# Minibinder design against a Telluribacter response regulator

The starting design is a 70-residue minibinder with three helices, the second of which lies across a response regulator from Telluribacter and supplies most of the contacts. The target sequence may represent just one domain of that protein. All structures and effects on binding described here are computed predictions, with nothing measured.

Target sequence: MIKNLLIIDDDPHSVELTEHVVRDYQFAEKIKVLANGREGLSYFNLLATEPNVPAPELVILDLYMPIMNGWEFLDAFSIRYRDRFPQTCFCLLSASKSPEDKLKSLSYSCVIYLINKPIAARHLGFLEKFLQSRSQLFLNTGEKWE

Starting binder sequence: MENFEERFREIVRKMEEKSKRLEERGEEMSEEFDEALFMYRFYAEDGAGESPFDKEGEELLDKLYRLLAQ

Structure prediction before any mutation:
């Protein structure tokens, strides 16, 4: 179970479904919801200035939002906040599984997966496996092996 | 040990080619492939190739090539 999950998605029905699946799986202790990429950037600005507020371990980010879409948010996050929040990972939500979206998502080191909506328990299973492998890999590469 | 970055680029190229052919048939790459691809990218980007990760990386690589051949 991760401690802090952030959901950035403008669609209340999508948010309701995502929250339900996350809670039923017991995937996260705390869930925060923001409605667009601009709110997402404002939140990370707050986190950067308030070191006692914990950063999310995972962000579930919808790609298609008004005001600032998920790609625009990822570009800004990668430039402004990635070095400050190296433990924050992203899972992208897409309405369609296009090869172009997949290729683009692979160019962001902070993105660990891309899901076609709707999110389901099997997707949380993979995300959990990925996050565990990332912790294991980080531990192993941080030690010298003789 | 082989360079994970070079192998990852080759896999992505083969995926692009296969995705075009699948799209012509109204099909797409499987979730199993996508899961392996994103996990393998993680090992490739972190410079994995040291002993503790070689087995996991090789298993993912074998899976990716098998799924590309289907």
């Amino acid at each position: 179970m991760i401690k802090n999950l952030l959901i950035i998605d403008d669609d209340p029905h999508s948010v309701e479904l995502t929250e339900h699946v996350v809670r039923d799986y017991q995937f996260a202790e705390k869930i925060k919801v923001l409605a667009n990429g601009r709110e997402g950037l404002s939140y990370f600005n707050l986190l950067a200035t308030e070191p006692n507020v914990p950063a999310p371990e995972l962000v579930i980010l919808d790609l298609y939002m008004p005001i600032m879409n998920g790609w625009e948010f990822l570009d800004a996050f990668s430039i402004r906040y990635r070095d400050r929040f190296p433990q924050t990972c992203f899972c992208l939500l897409s309405a369609s599984k296009s090869p172009e979206d997949k290729l683009k998502s692979l160019s962001y080191s902070c993105v660990i997966y891309l899901i076609n909506k709707p999110i389901a328990a099997r997707h949380l299973g993979f995300l959990e496996k990925f996050l565990q492998s990332r912790s294991q890999l980080f531990l192993n590469t941080g030690e010298k092996w003789e | 040990m082989e360079n994970f970055e070079e192998r990852f680029r080759e896999i992505v190229r083969k995926m692009e080619e296969k995705s075009k052919r699948l799209e012509e048939r109204g099909e797409e790459m499987s979730e199993e492939f996508d899961e392996a691809l994103f996990m393998y990218r993680f090992y490739a980007e972190d410079g994995a190739g040291e002993s503790p990760f070689d087995k996991e990386g090789e298993e993912l690589l074998d899976k990716l090539y098998r799924l590309l051949a289907q």

On the binder's second helix, Leu37, Phe38 and Arg41 gather around the target's Leu106, while Met39 and Phe42 cover a hydrophobic patch formed by Phe126, Phe130 and Leu137. Binder Glu31 and Asp34 pair with target Arg122 and Lys102. The first helix rests against the target's Pro99, Lys102, Leu103 and Leu106.

Each trial mutates the reference, meaning the best design so far. Residues numbered up to 70 below belong to the binder, and all higher numbers to the target.

## Trial 1

Introducing tyrosine in place of Glu35, phenylalanine in place of Arg41 and isoleucine in place of Glu50 appears to impair predicted binding severely. No reliable complex emerges. In the reference, Arg41 hydrogen-bonds to the target backbone at Leu106, Tyr108 and Val111, which phenylalanine cannot do. That is a plausible cause, although Glu35 also lies in the interface, against Tyr113 and Phe126. Glu50 only grazes the target.

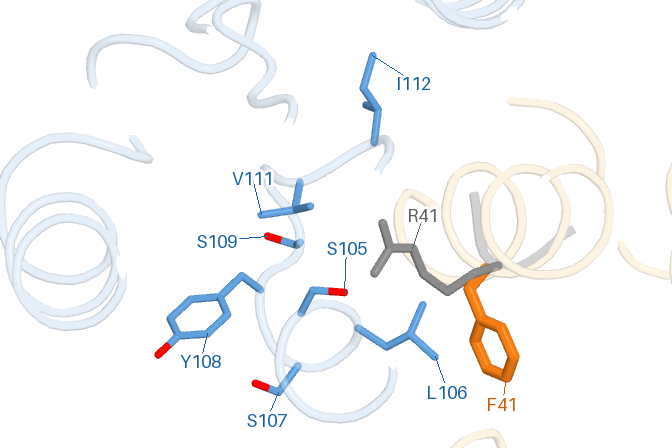
Phenylalanine in place of Arg41 near target Leu106, Tyr108 and Val111, with the old side chain gray, the new one orange and target residues blue. The close-ups each come from a single predicted structure, whose polar contacts are dashed; only those that persist from model to model count as bonds in the text.

## Trial 2

With lysine in place of Glu31, tyrosine in place of Arg41 and leucine in place of Pro52, the predicted affinity is far lower. Again the binder finds no convincing position. Lysine puts a positive charge where Glu31 pairs with Arg122, and tyrosine cannot reproduce arginine's array of hydrogen-bond donors. Either could be responsible, whereas Pro52 has no stable contact to lose.

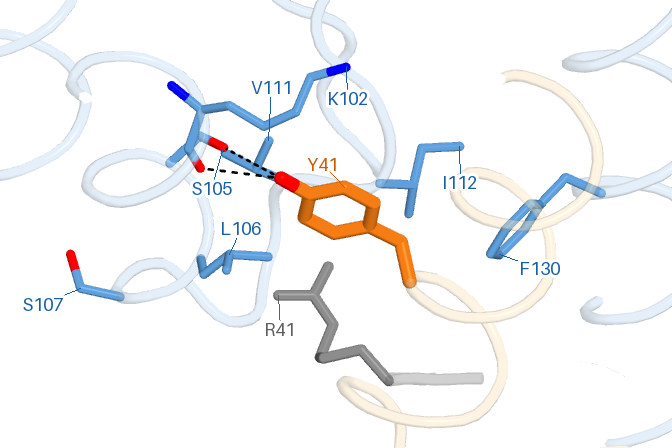
Tyrosine in place of Arg41, near target Ser105, Leu106 and Val111.

## Trial 3

With tyrosine in place of both Phe38 and Asp46, the binder is predicted to rank above the reference. Tyr38 keeps the ring's packing on Leu106, Ile112 and Tyr113 and gains a hydrogen bond to Ser105. Tyr46 reaches Phe138 as well as Leu137, and an aromatic ring probably suits these greasy neighbours better than a carboxylate. Either or both may help, and this design becomes the reference.

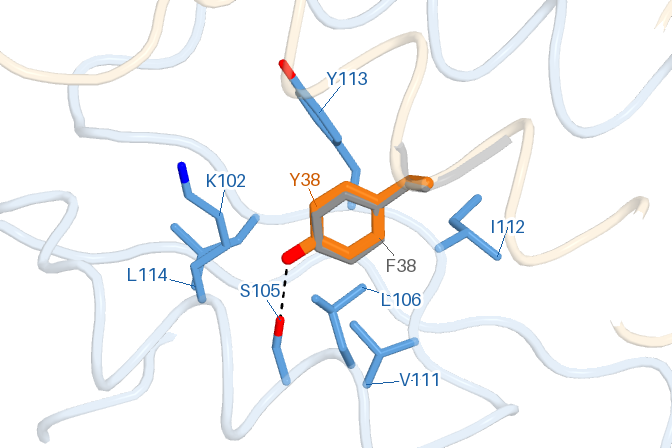
Tyrosine in place of Phe38, among target Ser105, Leu106, Ile112 and Tyr113.

## Trial 4

Putting isoleucine in place of Glu35 and phenylalanine in place of Tyr46 appears to weaken modelled binding drastically. The complex is too uncertain to show new contacts. In the current reference, Glu35 lies against Tyr113 and Phe126 and forms a salt bridge with Arg122. Isoleucine removes that charge and adds branching near the backbone, so it seems a likelier cause than the loss of a hydroxyl at position 46.

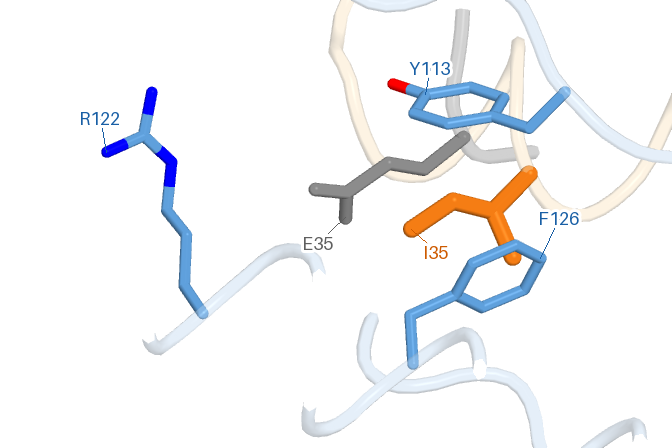
Isoleucine in place of Glu35, beside target Tyr113, Arg122 and Phe126.

## Trial 5

After substituting asparagine in place of Ser19, serine in place of Tyr43 and leucine in place of Glu45, the computed affinity is lower. Asn19 still rests on Pro99, and Leu45 makes firmer contact with Ser109. Ser43 loses tyrosine's faint touch on Ser133, and binder Met15 leaves Leu103. These small shifts do not clearly explain the decline.

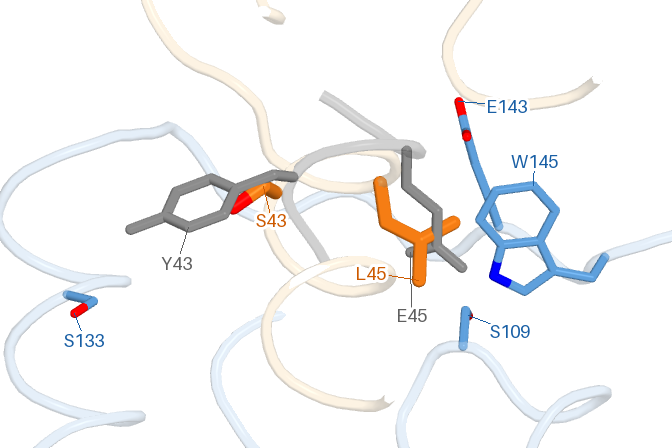
Leucine in place of Glu45 and serine in place of Tyr43, with target Ser109, Ser133 and Trp145.

## Trial 6

With leucine in place of Phe8 and valine in place of Glu31, the binder is expected to rank far below the reference. No dependable bound arrangement is found. Valine cannot keep the salt bridge to Arg122 and is a poor helix former, while leucine shrinks the side chain that meets Leu106. The two effects cannot be separated.

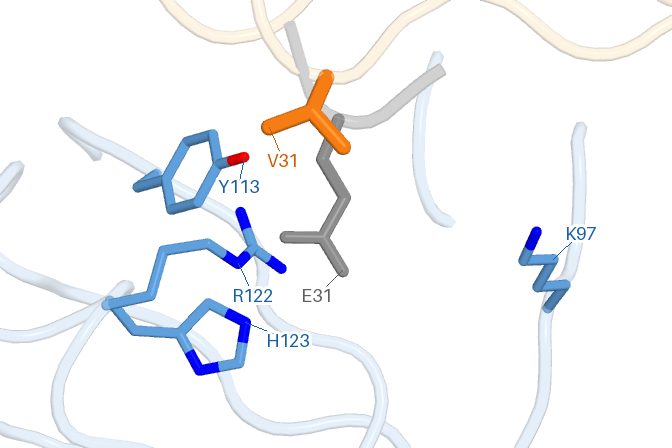
Valine in place of Glu31, near target Tyr113, Arg122 and His123.

## Trial 7

Using tyrosine in place of Phe8 and phenylalanine in place of Tyr46 appears to leave predicted binding about the same, so the reference stands. Tyr8 only brushes Leu106, and Phe46 no longer holds Leu137 or Phe138, while binder Glu31 gains a hydrogen bond to His123. Both aromatic contacts therefore look dispensable. Because Phe46 is tolerated here, Ile35 becomes the stronger suspect in trial 4.

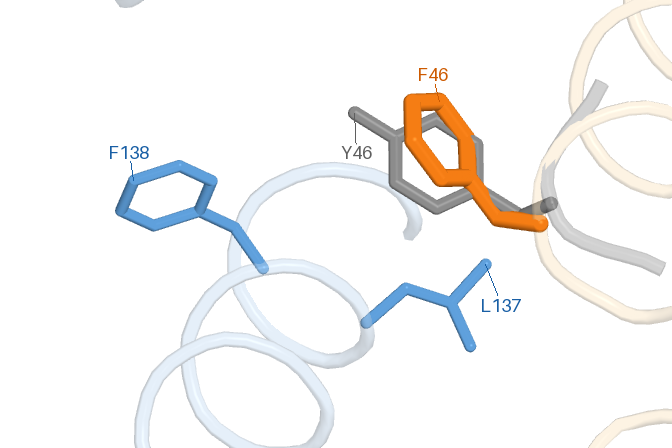
Phenylalanine in place of Tyr46, with target Leu137 and Phe138.

## Trial 8

With leucine in place of Val12 and tyrosine in place of Leu37, the predicted affinity falls sharply. The model cannot place the binder with confidence. In the reference, Leu37 sits against Leu106, and Val12 lightly touches Leu103 and Leu106. Both replacements are larger, so crowding around Leu106 is a reasonable but unconfirmed explanation.

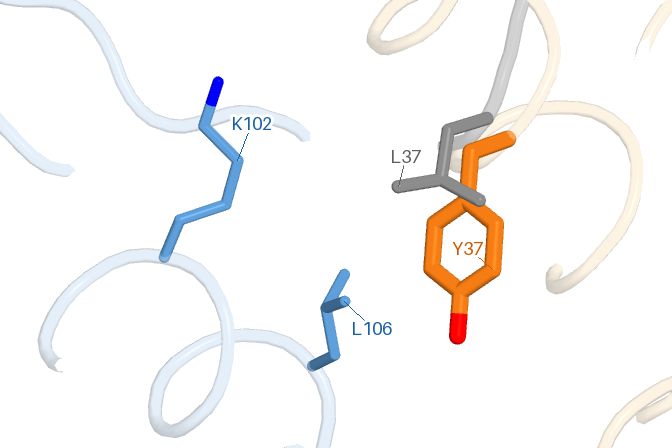
Tyrosine in place of Leu37, near target Lys102 and Leu106.

## Trial 9

With asparagine in place of Glu31, aspartate in place of Glu35 and lysine in place of Met39, the binder likely ranks far below the reference in predicted binding. Asn31 touches Arg122 without a salt bridge. Asp35 keeps its own bridge and hydrogen-bonds to Tyr113, but no longer reaches Phe126. Lys39 retains Phe126 and loses Phe130. Thinner cover on these rings, with a charge placed beside them, may outweigh the packing that binder Tyr38 and Phe42 gain elsewhere.

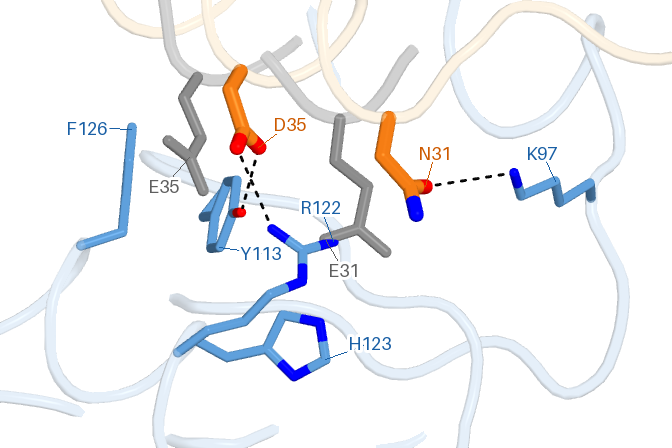
Aspartate in place of Glu35 and asparagine in place of Glu31, with target Tyr113, Arg122 and Phe126.

## Trial 10

Introducing alanine in place of Glu31 and tyrosine in place of Asp34 appears to impair computed binding. Ala31 hardly reaches Arg122. Tyr34 still leans on Lys102 but gives up the salt bridge and the packing on Tyr113, and binder Met15 loses Lys102. Removing the polar partners of both basic target residues probably accounts for the cost.

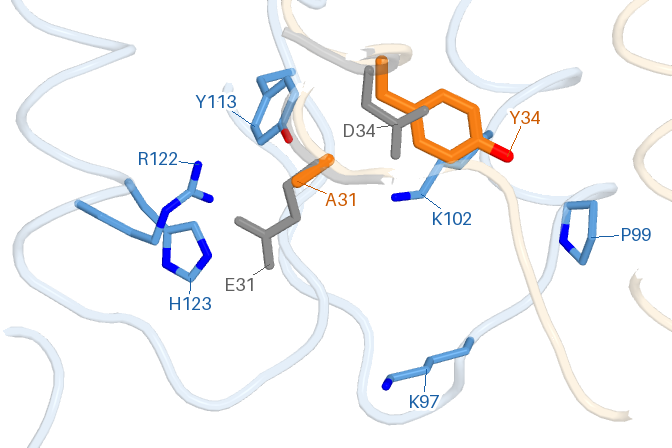
Tyrosine in place of Asp34 and alanine in place of Glu31, with target Lys102, Tyr113 and Arg122.

## Trial 11

After substituting glutamine in place of Glu31 and leucine in place of Tyr38, the modelled affinity is much lower. No trustworthy pose remains. Leucine lacks both the broad ring that covers Leu106, Ile112 and Tyr113 and the hydroxyl that bonds to Ser105. An underfilled central site is a likely reason, though glutamine also removes a charge facing Arg122.

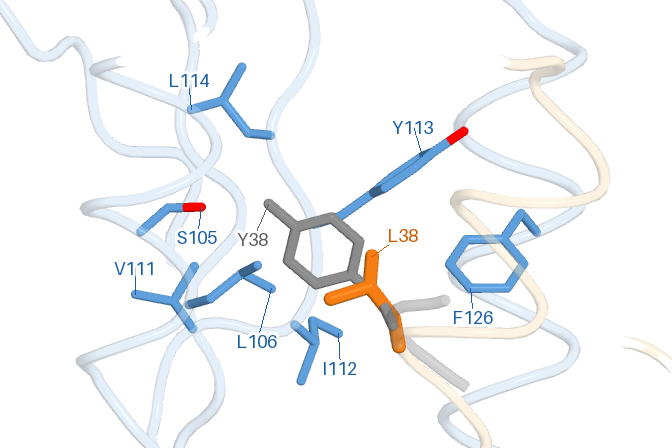
Leucine in place of Tyr38, among target Ser105, Leu106, Ile112 and Tyr113.

## Trial 12

With methionine in place of Glu31, tryptophan in place of Tyr38 and methionine in place of Tyr46, the binder is predicted to rank alongside the reference, which is retained. Trp38 loses the Ser105 hydrogen bond but spreads onto Val111 and Phe126. Met31 lies against Arg122 and His123, and Met46 keeps only Leu137. Binder Asp34 loses its packing on Lys102 and Tyr113. The larger ring may offset these losses, and the Glu31 salt bridge is evidently not essential in this combination.

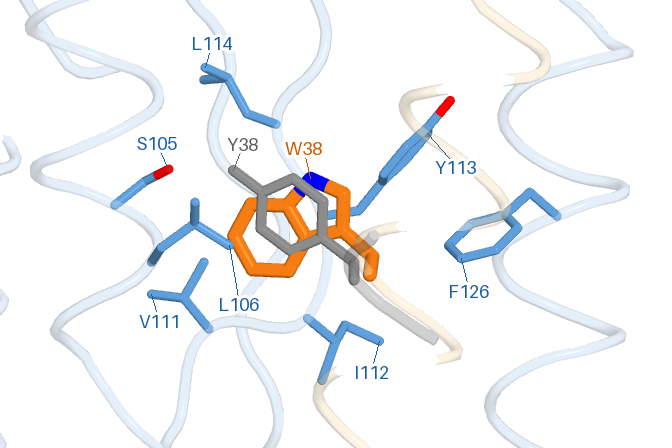
Tryptophan in place of Tyr38, with target Leu106, Val111, Tyr113 and Phe126.

## Trial 13

Putting aspartate in place of Glu31, threonine in place of Asp34 and aspartate in place of Phe53 appears to reduce predicted binding. Asp31 preserves the Arg122 salt bridge, and Thr34 exchanges the bridge to Lys102 for a hydrogen bond. Asp53 abandons Leu137 and Asn140, and binder Tyr46 slips off Phe138. Lost packing at this end may be the main cost, despite new contacts from binder Glu23 and Met29.

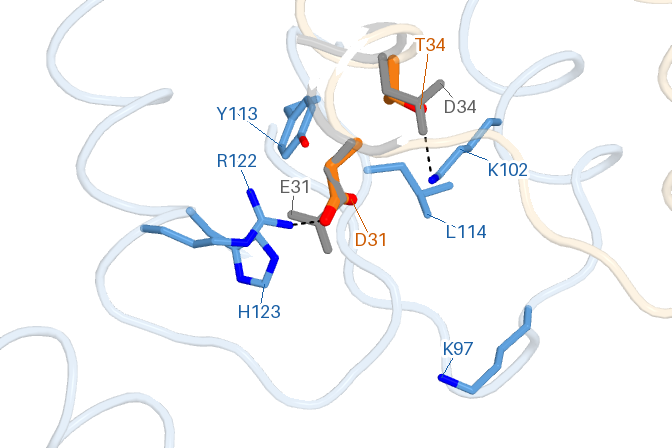
Threonine in place of Asp34 and aspartate in place of Glu31, with target Lys102, Tyr113 and Arg122.

## Trial 14

With methionine in place of Glu31, glutamine in place of Met39 and arginine in place of Tyr46, the expected affinity is lower. Met31 sits as in trial 12, but without Trp38 alongside. Gln39 still meets Phe126 and Phe130, and Arg46 keeps Leu137 while losing Phe138. Both bring polar groups onto hydrophobic surface, which may matter more than the largely preserved contacts suggest.

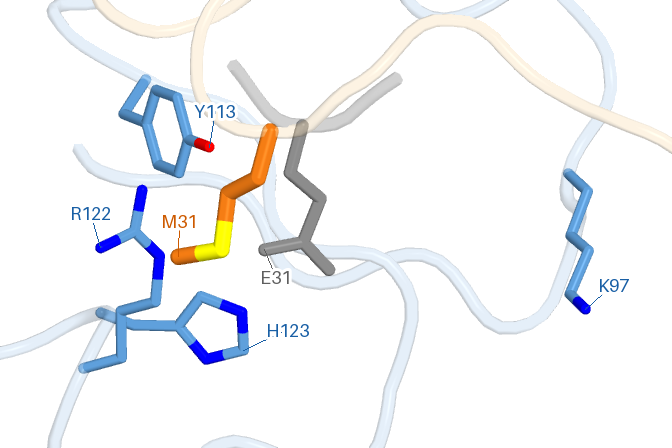
Methionine in place of Glu31, near target Arg122 and His123.

## Trial 15

With aspartate in place of Ser19 and asparagine in place of Asp34, the binder is expected to rank above the reference. Asp19 stays on Pro99 and takes over the salt bridge to Lys102. Asn34 hydrogen-bonds to the same lysine and still packs on Tyr113. Engaging Lys102 from both helices plausibly explains the gain, although binder Met15 loses Leu103. Both mutations pass into the new reference.

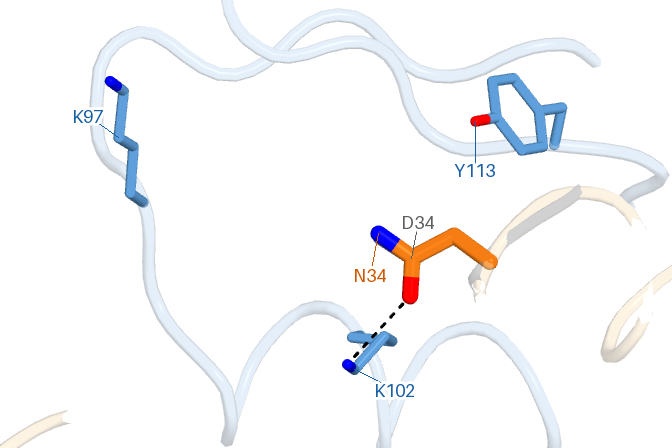
Asparagine in place of Asp34, beside target Lys102 and Tyr113.

## Trial 16

Using arginine in place of Glu16 and threonine in place of Arg41 appears to weaken modelled binding. Arg16 rests on Leu103 as the glutamate does. Thr41 scarcely reaches Leu106 and makes none of arginine's backbone hydrogen bonds. That loss is the likelier cause and agrees with trials 1 and 2, although the charge reversal at position 16 may contribute.

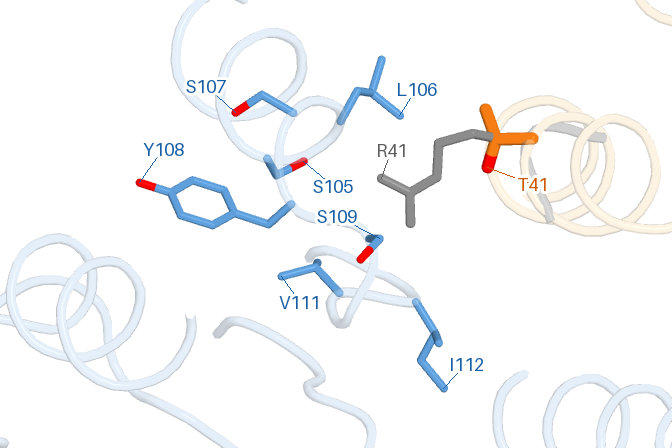
Threonine in place of Arg41, near target Leu106, Tyr108 and Val111.

## Trial 17

After substituting tyrosine in place of Phe8, lysine in place of Glu45 and lysine in place of Pro52, the predicted affinity is higher. Lys52 forms a hydrogen bond to Gln136, where proline has no lasting contact. Tyr8 only skims Leu106, and Lys45 has no consistent partner. Elsewhere, binder Glu23 gains Pro99, Met39 gains Lys129, and Glu35 regains its Arg122 salt bridge. Lys52 offers the most direct explanation, but it is not tested alone. All three mutations are kept.

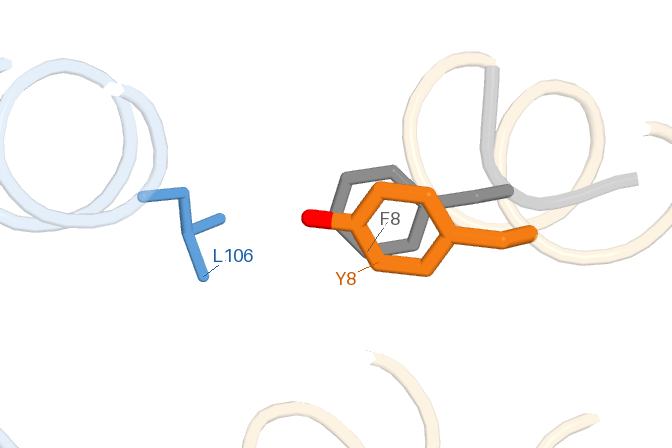
Tyrosine in place of Phe8, near target Leu106.

## The resulting design

The best design combines the mutations of trials 3, 15 and 17. It has a confidently modelled interface and is predicted to bind far better than the start.

Final binder sequence: MENFEERYREIVRKMEEKDKRLEERGEEMSEEFNEALYMYRFYAKYGAGESKFDKEGEELLDKLYRLLAQ

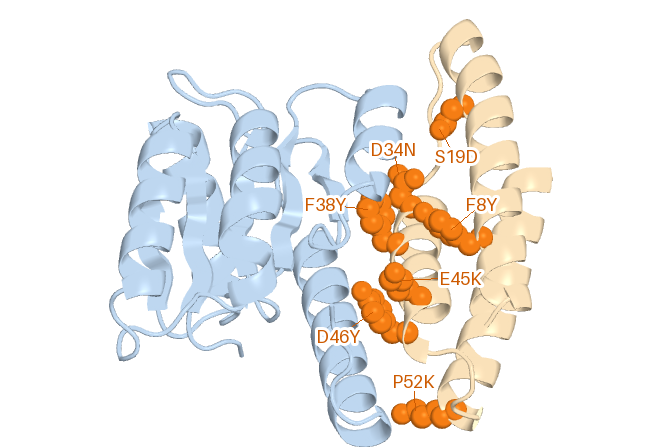
The final complex, with the target pale blue, the binder pale orange and side chains that differ from the start as orange spheres.

## What the predictions favor

At the centre, the predictions favor a large aromatic at binder position 38, with tyrosine bonding to target Ser105 and tryptophan a possible alternative. Beside it they favor Leu37 on Leu106 and Arg41 reaching the target backbone. Met39, Phe42 and Phe53 provide hydrophobic cover for the surface from Phe126 to Leu137, while position 46 is more permissive.

Around this core, they favor acidic or hydrogen-bonding partners: Asp19 with Asn34 for target Lys102, Glu35 for Arg122, and possibly Lys52 for Gln136. Glutamate remains the safest choice at position 31.

The changes to avoid are replacing Arg41 or Glu35, shrinking position 38, adding bulk near target Leu106 at positions 12 and 37, and putting polar residues at 39 or 53. Every trial combines mutations, so these preferences for individual positions remain inferences.